# Fitting a nanobody to a probable Fe(2+)-trafficking protein

The site on this bacterial protein, a probable Fe(2+)-trafficking protein, posed a familiar chemical problem. Its helices and loops mixed oily side chains, which gain from being buried, with charged ones, which are costly to strip of water without a partner. A binder had to accommodate both.

Target sequence: MARMVHCVKLGREAEGLEKPPLKGEVGKRIFENVSKDAWRMWLEHSKMLINEYRLDLISEAGQRIWMTELDKYFFSGGTEAAQPPPDYVAPKDKQE

Starting nanobody: EVQLVESGGGLVQAGGSLRLSCVASGITFALFFMAWYRQPPGNERDWVATIFLSNTSLADSVKGRFTVSRDNAKNTLYLQMNSLEPEDTATYYCWDQLDDIWGQGTLVTVSS

A model of the two together, with the target as the first chain:
Amino acid sequence: MARMVHCVKLGREAEGLEKPPLKGEVGKRIFENVSKDAWRMWLEHSKMLINEYRLDLISEAGQRIWMTELDKYFFSGGTEAAQPPPDYVAPKDKQE
Amino acid sequence: EVQLVESGGGLVQAGGSLRLSCVASGITFALFFMAWYRQPPGNERDWVATIFLSNTSLADSVKGRFTVSRDNAKNTLYLQMNSLEPEDTATYYCWDQLDDIWGQGTLVTVSS
């Protein structure tokens, strides 16, 4: 029987991924909260981002931007850490 | 347009090693979202390994024996297969997850 998750992107129960797509906390969060269908949607969306931003995925900076956009796509929690403000504050996952 | 061509398959005795190659023509970022699958004779395709950005994952059945790697300069994904067993006999495919494109496969036969 397929593993089901409440998909944050679709807003409903849907078939989840068979395993975390990434290591670490982000991978666990996706595994628990994102369906196969929503993951495929993200992959298609990310191709547009790679092309529009000309991301260099060999570089750490390019990978970080890709990961930041992934987080925004699924978990738009209101933290925008692309550029630190003058009174730099920790990401929203430290706040309630 | 992305095309994938696997090579390096062949006949090998149990305990032996092979290195499979998957050459991607086209966009280099495809290599960051690749996987290896295999299809044993008369069976469905089984997942073998994934490379995703800088992360790699391997199926439990091949951990410790197989390694996946990428050479960005050659647009090539590799699957290093060591300590081969007869149950590793299959046609091996590489898969580009972003474009949902498969290669044509390369046959690996492991004899006892």

All structures and binding changes here came from computer prediction, not from the lab. Residues are numbered sequentially along each chain rather than by an antibody scheme, and CDR1, CDR2 and CDR3 are the nanobody's binding loops. Every substitution was made in the binder, and each mutant was built from and compared with the best design so far, called the reference. The first reference was the starting nanobody, which could not be placed reliably on the target.

## Leu53→Met + Leu98→Asp

Introducing Leu53→Met in CDR2 and Leu98→Asp in CDR3 lowered predicted affinity. One branched hydrocarbon became a flexible thioether and the other a charged carboxylate. Neither design had a dependable pose, so no contact could explain the drop.

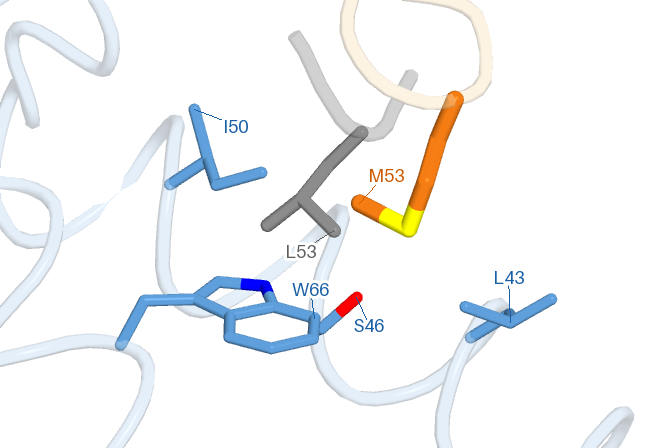
Leu53→Met near target Leu43, Ser46, Ile50 and Trp66, with the old binder laid onto the new pose (old side chain gray, new orange, target blue). The close-ups each come from a single predicted structure, whose polar contacts are dashed; the text counts only contacts that most of the models share.

## Phe52→Trp + Asp99→Thr

With Phe52→Trp and Asp99→Thr, the mutant was predicted to bind more weakly than the reference. CDR2 gained a larger ring and CDR3 lost a negative charge, but the binder's placement remained too uncertain to interpret.

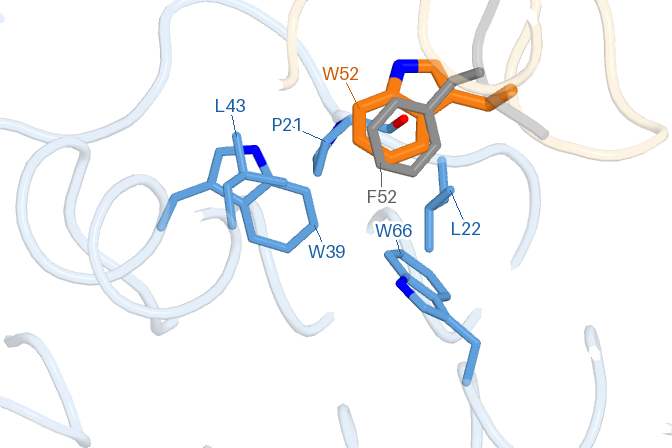
Phe52→Trp with target Pro21, Leu22, Trp39, Leu43 and Trp66.

## Phe29→Leu + Leu98→Phe

Modelling suggested that Phe29→Leu with Leu98→Phe hindered recognition. The pair removed an aromatic ring from CDR1 and added one to CDR3. Again no reliable interface emerged, and the starting design remained the reference.

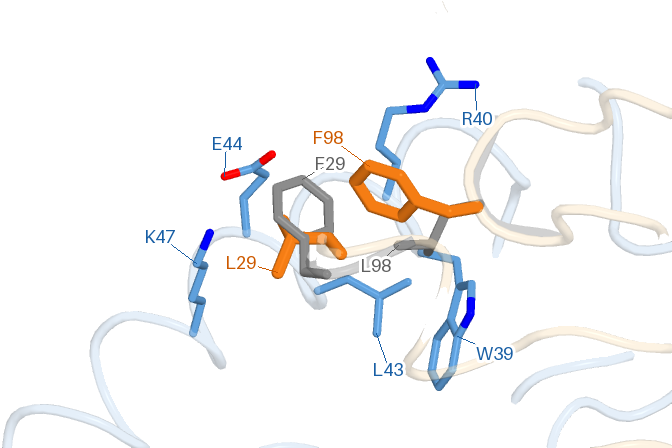
Phe29→Leu + Leu98→Phe with target Trp39, Arg40, Leu43, Glu44 and Lys47, the old binder laid onto the new pose.

## Gln97→Glu

For Gln97→Glu in CDR3, predicted binding improved, and this mutant became the reference. A well-defined pose now appeared. Glu97 hydrogen-bonded to the target's Trp39, made a backbone hydrogen bond with its Arg40 and rested against its Leu43. Glutamine and glutamate have nearly the same shape, so the added negative charge may have helped beside a helix bearing arginine and lysine.

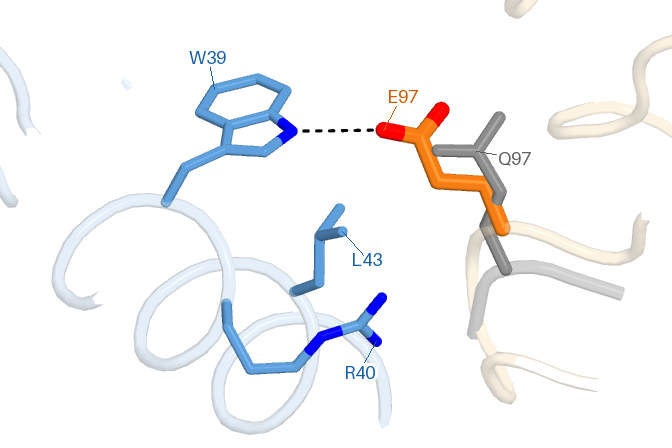
Gln97→Glu with target Trp39, Arg40 and Leu43.

## Glu97→Asp

Introducing Glu97→Asp sharply lowered predicted affinity. The pose became uncertain, leaving none of Glu97's contacts assured. Aspartate kept the charge but was one methylene shorter, so charge alone was insufficient. Reaching the target's Trp39 and Leu43 probably mattered too, and Glu97 stayed.

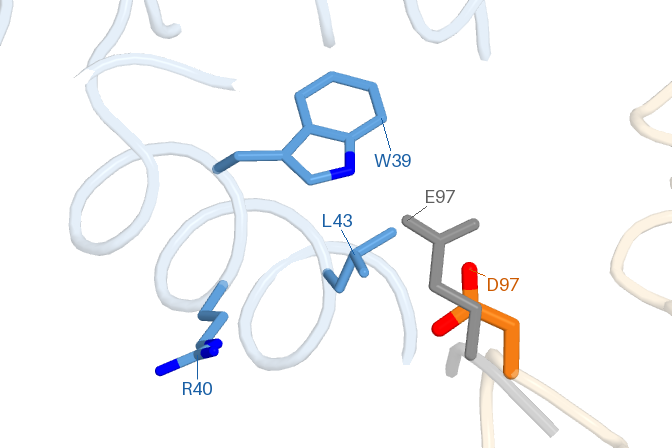
Glu97→Asp with target Trp39, Arg40 and Leu43.

## Ser57→Asp + Leu98→Met

The mutant carrying Ser57→Asp and Leu98→Met was predicted to bind more tightly, and both substitutions were carried forward. In CDR2, Ser57 had only grazed the target's Lys23, whereas Asp57 settled against it, bringing opposite charges together. Met98 kept leucine's packing against target Leu43 and Lys47 and its backbone hydrogen bond with Arg40, while adding one with Lys47.

Elsewhere, binder Phe52 gained contact with target Pro21, and binder Thr56 lost a backbone hydrogen bond with Lys23. Neither substitution could be credited alone.

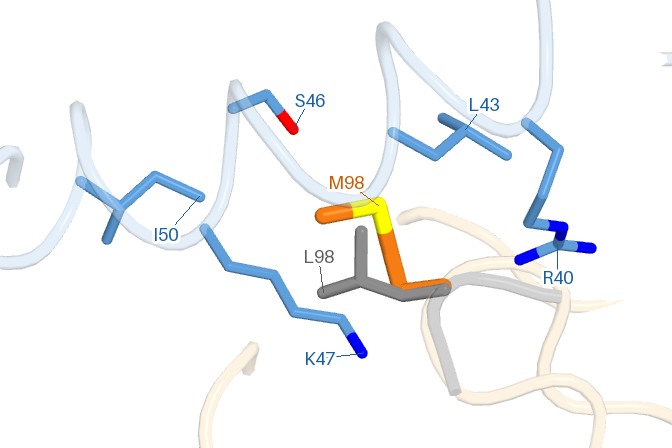
Leu98→Met with target Arg40, Leu43, Ser46, Lys47 and Ile50.

## Phe29→Tyr

The model suggested that Phe29→Tyr enhanced recognition, making this the new reference. Both rings lay against the target's Lys47 and Ile50, and the binder's Asn72 newly met target Ile58. Tyrosine's hydroxyl may suit a partly polar surface, but it showed no hydrogen bond to the target, so the contacts did not fully explain the gain.

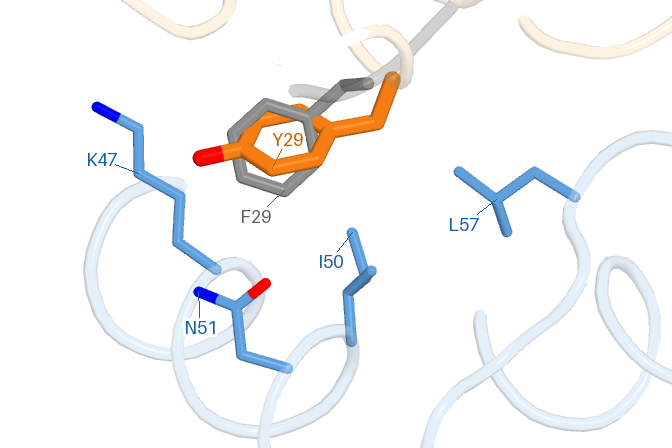
Phe29→Tyr with target Lys47, Ile50, Asn51 and Leu57.

## Tyr29→Phe + Asp99→Thr

For Tyr29→Phe with Asp99→Thr, computed binding deteriorated greatly. Phe29 still covered target Lys47 and Ile50. Asp99, however, had formed a salt bridge with Lys47, which neutral threonine merely brushed, and binder Phe52 lost target Pro21. The fall exceeded the earlier gain from tyrosine, suggesting that the salt bridge also contributed.

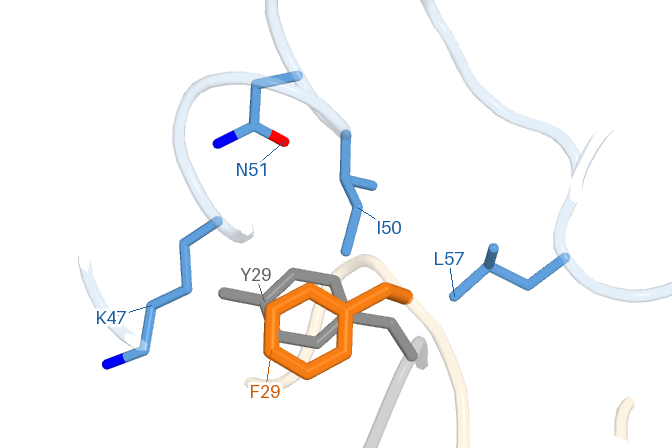
Tyr29→Phe with target Lys47, Ile50, Asn51 and Leu57.

## Leu53→Phe

Introducing Leu53→Phe lowered predicted affinity. Like leucine, phenylalanine nestled among the target's Leu57, Gln63, Trp66 and Met67, but its neighbours suffered. Binder Phe52 lost target Pro21 and Trp39, and binder Ser54 lost its hydrogen bond to Gln63. The bulkier ring probably shifted CDR2, so Leu53 was retained.

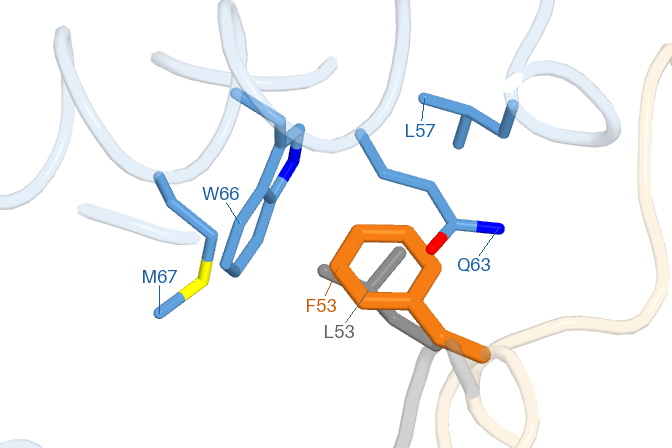
Leu53→Phe with target Leu57, Gln63, Trp66 and Met67.

## Phe32→Tyr + Ser54→Thr

With Phe32→Tyr and Ser54→Thr, the mutant was predicted to bind far more weakly. In CDR1, Tyr32 preserved the contacts with target Leu57 and Ile58. Thr54 only skimmed target Ile58 and Gln63, without serine's hydrogen bond. Binder Leu53 also lost target Trp66, and binder Asn72 lost Ile58. Threonine's extra methyl may have crowded the loop, or tyrosine's hydroxyl may have suited its oily surroundings poorly.

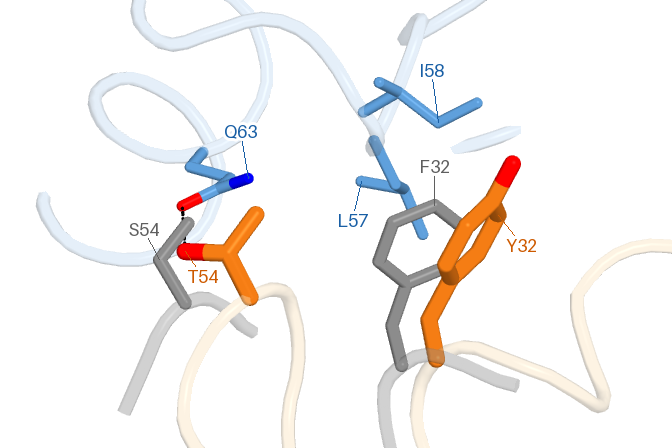
Phe32→Tyr + Ser54→Thr with target Leu57, Ile58 and Gln63.

## Leu53→Asp + Met98→Thr

Modelling suggested that Leu53→Asp with Met98→Thr severely hindered recognition, and no trustworthy pose remained. Aspartate brought charge to where leucine had met the target's Leu57, Trp66 and Met67. Threonine was much shorter than the methionine that had spanned target Leu43 and Lys47. Either change could have undermined the packing.

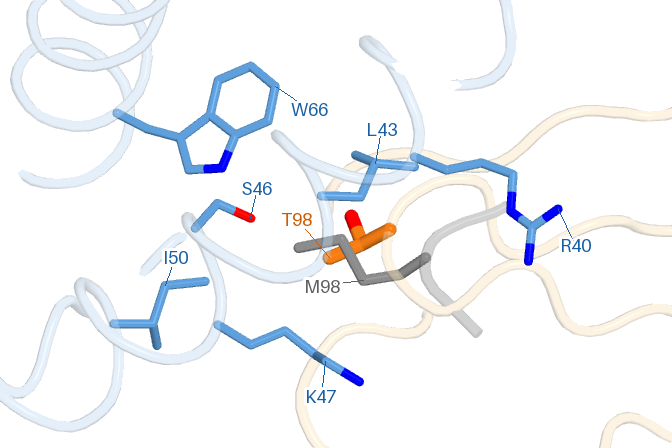
Met98→Thr with target Arg40, Leu43, Ser46, Lys47, Ile50 and Trp66.

## Phe33→Asn + Leu53→Glu

For Phe33→Asn with Leu53→Glu, predicted binding fell steeply and the binder's placement became unclear. Phe33 in CDR1 and Leu53 in CDR2 had both pressed against the target's Leu57 and Trp66. An amide and a carboxylate were probably poor cover for this shared hydrophobic patch, though their effects were not separated.

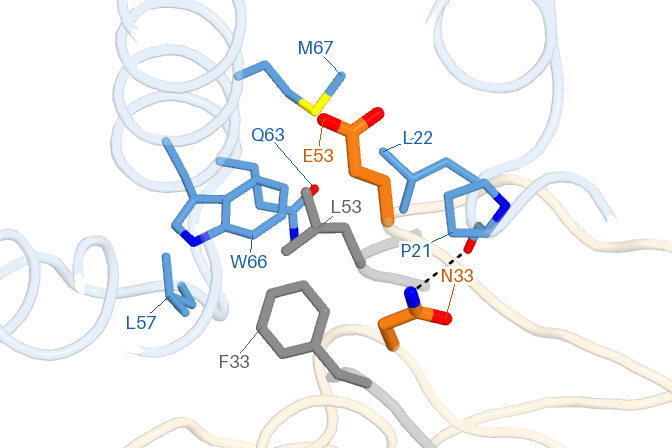
Phe33→Asn + Leu53→Glu with target Pro21, Leu22, Leu57, Gln63, Trp66 and Met67.

## Tyr29→Leu

Introducing Tyr29→Leu greatly lowered predicted affinity. Leucine still touched target Ile50 but exchanged Lys47 for Leu57, while binder Asn72 lost target Ile58. A flat ring can lie along the hydrocarbon stem of a lysine, which may explain why both aromatic residues engaged Lys47 and leucine did not.

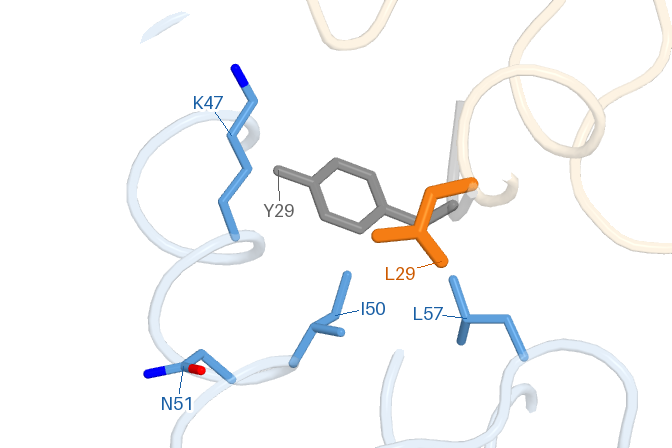
Tyr29→Leu with target Lys47, Ile50, Asn51 and Leu57.

## Phe33→Arg + Asp100→Leu

The mutant combining Phe33→Arg and Asp100→Leu was expected to bind much more weakly, and it had no reliable pose. Arginine replaced the ring against target Leu57 and Trp66 with a charged group. In CDR3, leucine removed a negative charge that had lightly touched target Arg40. Losing Phe33 seemed the likelier cause, but neither substitution was tested alone.

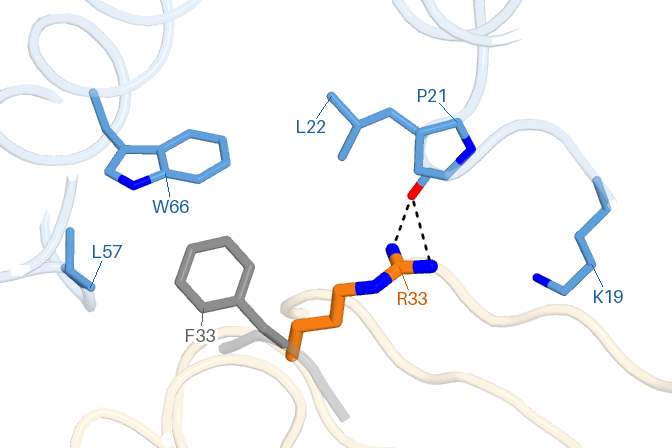
Phe33→Arg with target Lys19, Pro21, Leu22, Leu57 and Trp66.

## Thr50→Ile + Ser54→Val

The model suggested that Thr50→Ile with Ser54→Val, both in CDR2, strongly hindered recognition. Thr50 had brushed target Lys19 and Pro21, and the binder's new isoleucine leaned on Lys19. Val54 contacted target Gln63 but had no hydroxyl to bond with it. Binder Phe52, Leu53 and Asn72 lost target Pro21, Trp66 and Ile58, respectively. Both mutants with a branched residue at 54 had fared badly, hinting that small, polar serine fitted better.

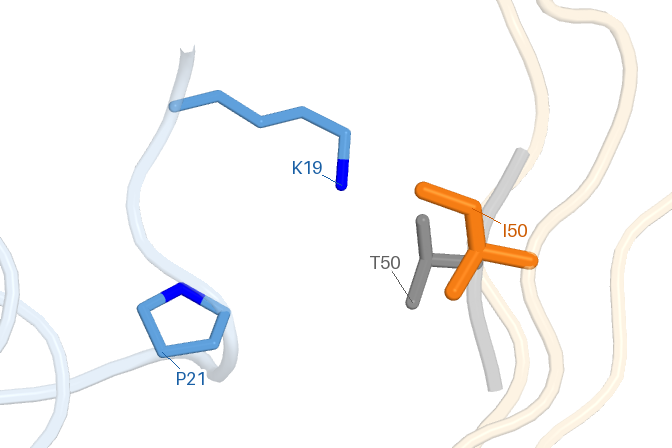
Thr50→Ile with target Lys19 and Pro21.

## Leu58→Tyr

For Leu58→Tyr in CDR2, predicted binding held roughly steady. Neither side chain made lasting contact with the target, which probably explained the indifference. The reference kept Leu58.

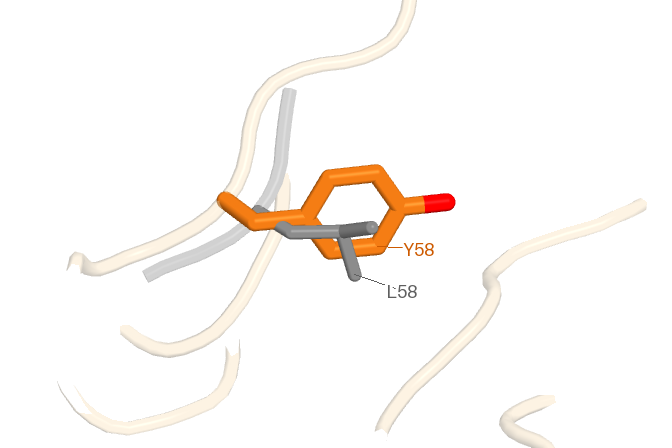
Leu58→Tyr, with no target residue close enough to be drawn.

## Ala30→Gly + Glu97→Met

Introducing Ala30→Gly and Glu97→Met raised predicted affinity, and both were kept. Position 30 in CDR1 had no persistent target contact before or after. Met97 replaced glutamate's hydrogen bond to target Trp39 with nonpolar packing, while retaining the Leu43 contact and the backbone hydrogen bond with Arg40. The gain came even though binder Asn72 lost target Ile58 and Met98 lost its backbone hydrogen bond with Lys47.

Negative charge at 97 was therefore dispensable, and a long, flexible side chain may have served by another route. Glycine could also have helped by loosening CDR1.

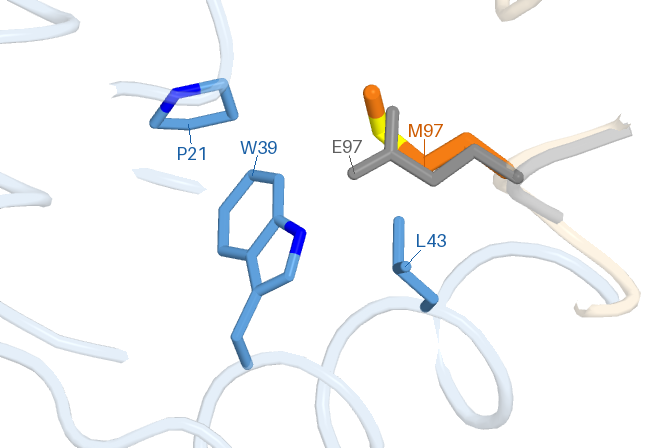
Glu97→Met with target Pro21, Trp39 and Leu43.

## The final design

This last mutant was the best overall, with a confidently modelled interface and far better predicted binding than the start. It carried Phe29→Tyr + Ala30→Gly + Ser57→Asp + Gln97→Met + Leu98→Met.

Final sequence: EVQLVESGGGLVQAGGSLRLSCVASGITYGLFFMAWYRQPPGNERDWVATIFLSNTDLADSVKGRFTVSRDNAKNTLYLQMNSLEPEDTATYYCWDMMDDIWGQGTLVTVSS

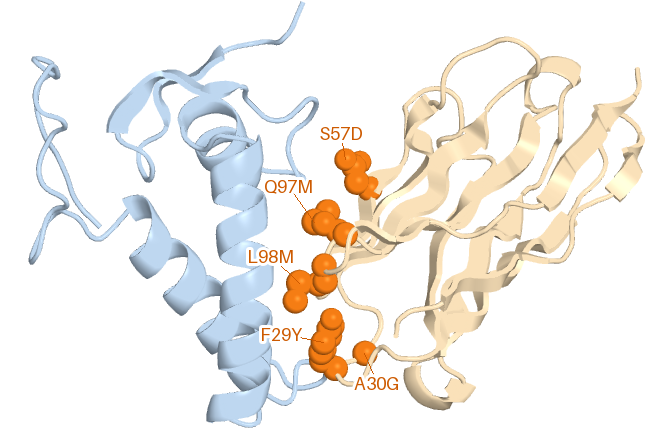
The final complex, with the target pale blue, the binder pale orange and side chains that differ from the start as orange spheres.

## What this target wants from a binder

The predictions favored a hydrophobic centre, with binder Phe32, Phe33, Phe52 and Leu53 together covering target Pro21, Leu22, Trp39, Leu57, Ile58, Trp66 and Met67. Alongside it, they favored long, flexible side chains at binder positions 97 and 98, against target Trp39, Leu43 and Lys47, with backbone hydrogen bonds to Arg40. Position 29 did best with an aromatic ring, preferably tyrosine, over target Lys47 and Ile50.

Around the edges, the favored design paired binder Ser54 with target Gln63, and Asp57, Asp99 and Asp100 with target Lys23, Lys47 and Arg40, respectively. The binder's framework Trp47 rested on target Lys19.

The predictions argued against phenylalanine at 53, aspartate at 97 and leucine at 29. On the weaker evidence of paired substitutions, they also disfavored polar or charged residues at 33 and 53, branched residues at 54, a short side chain at 98 and loss of the charge at 99.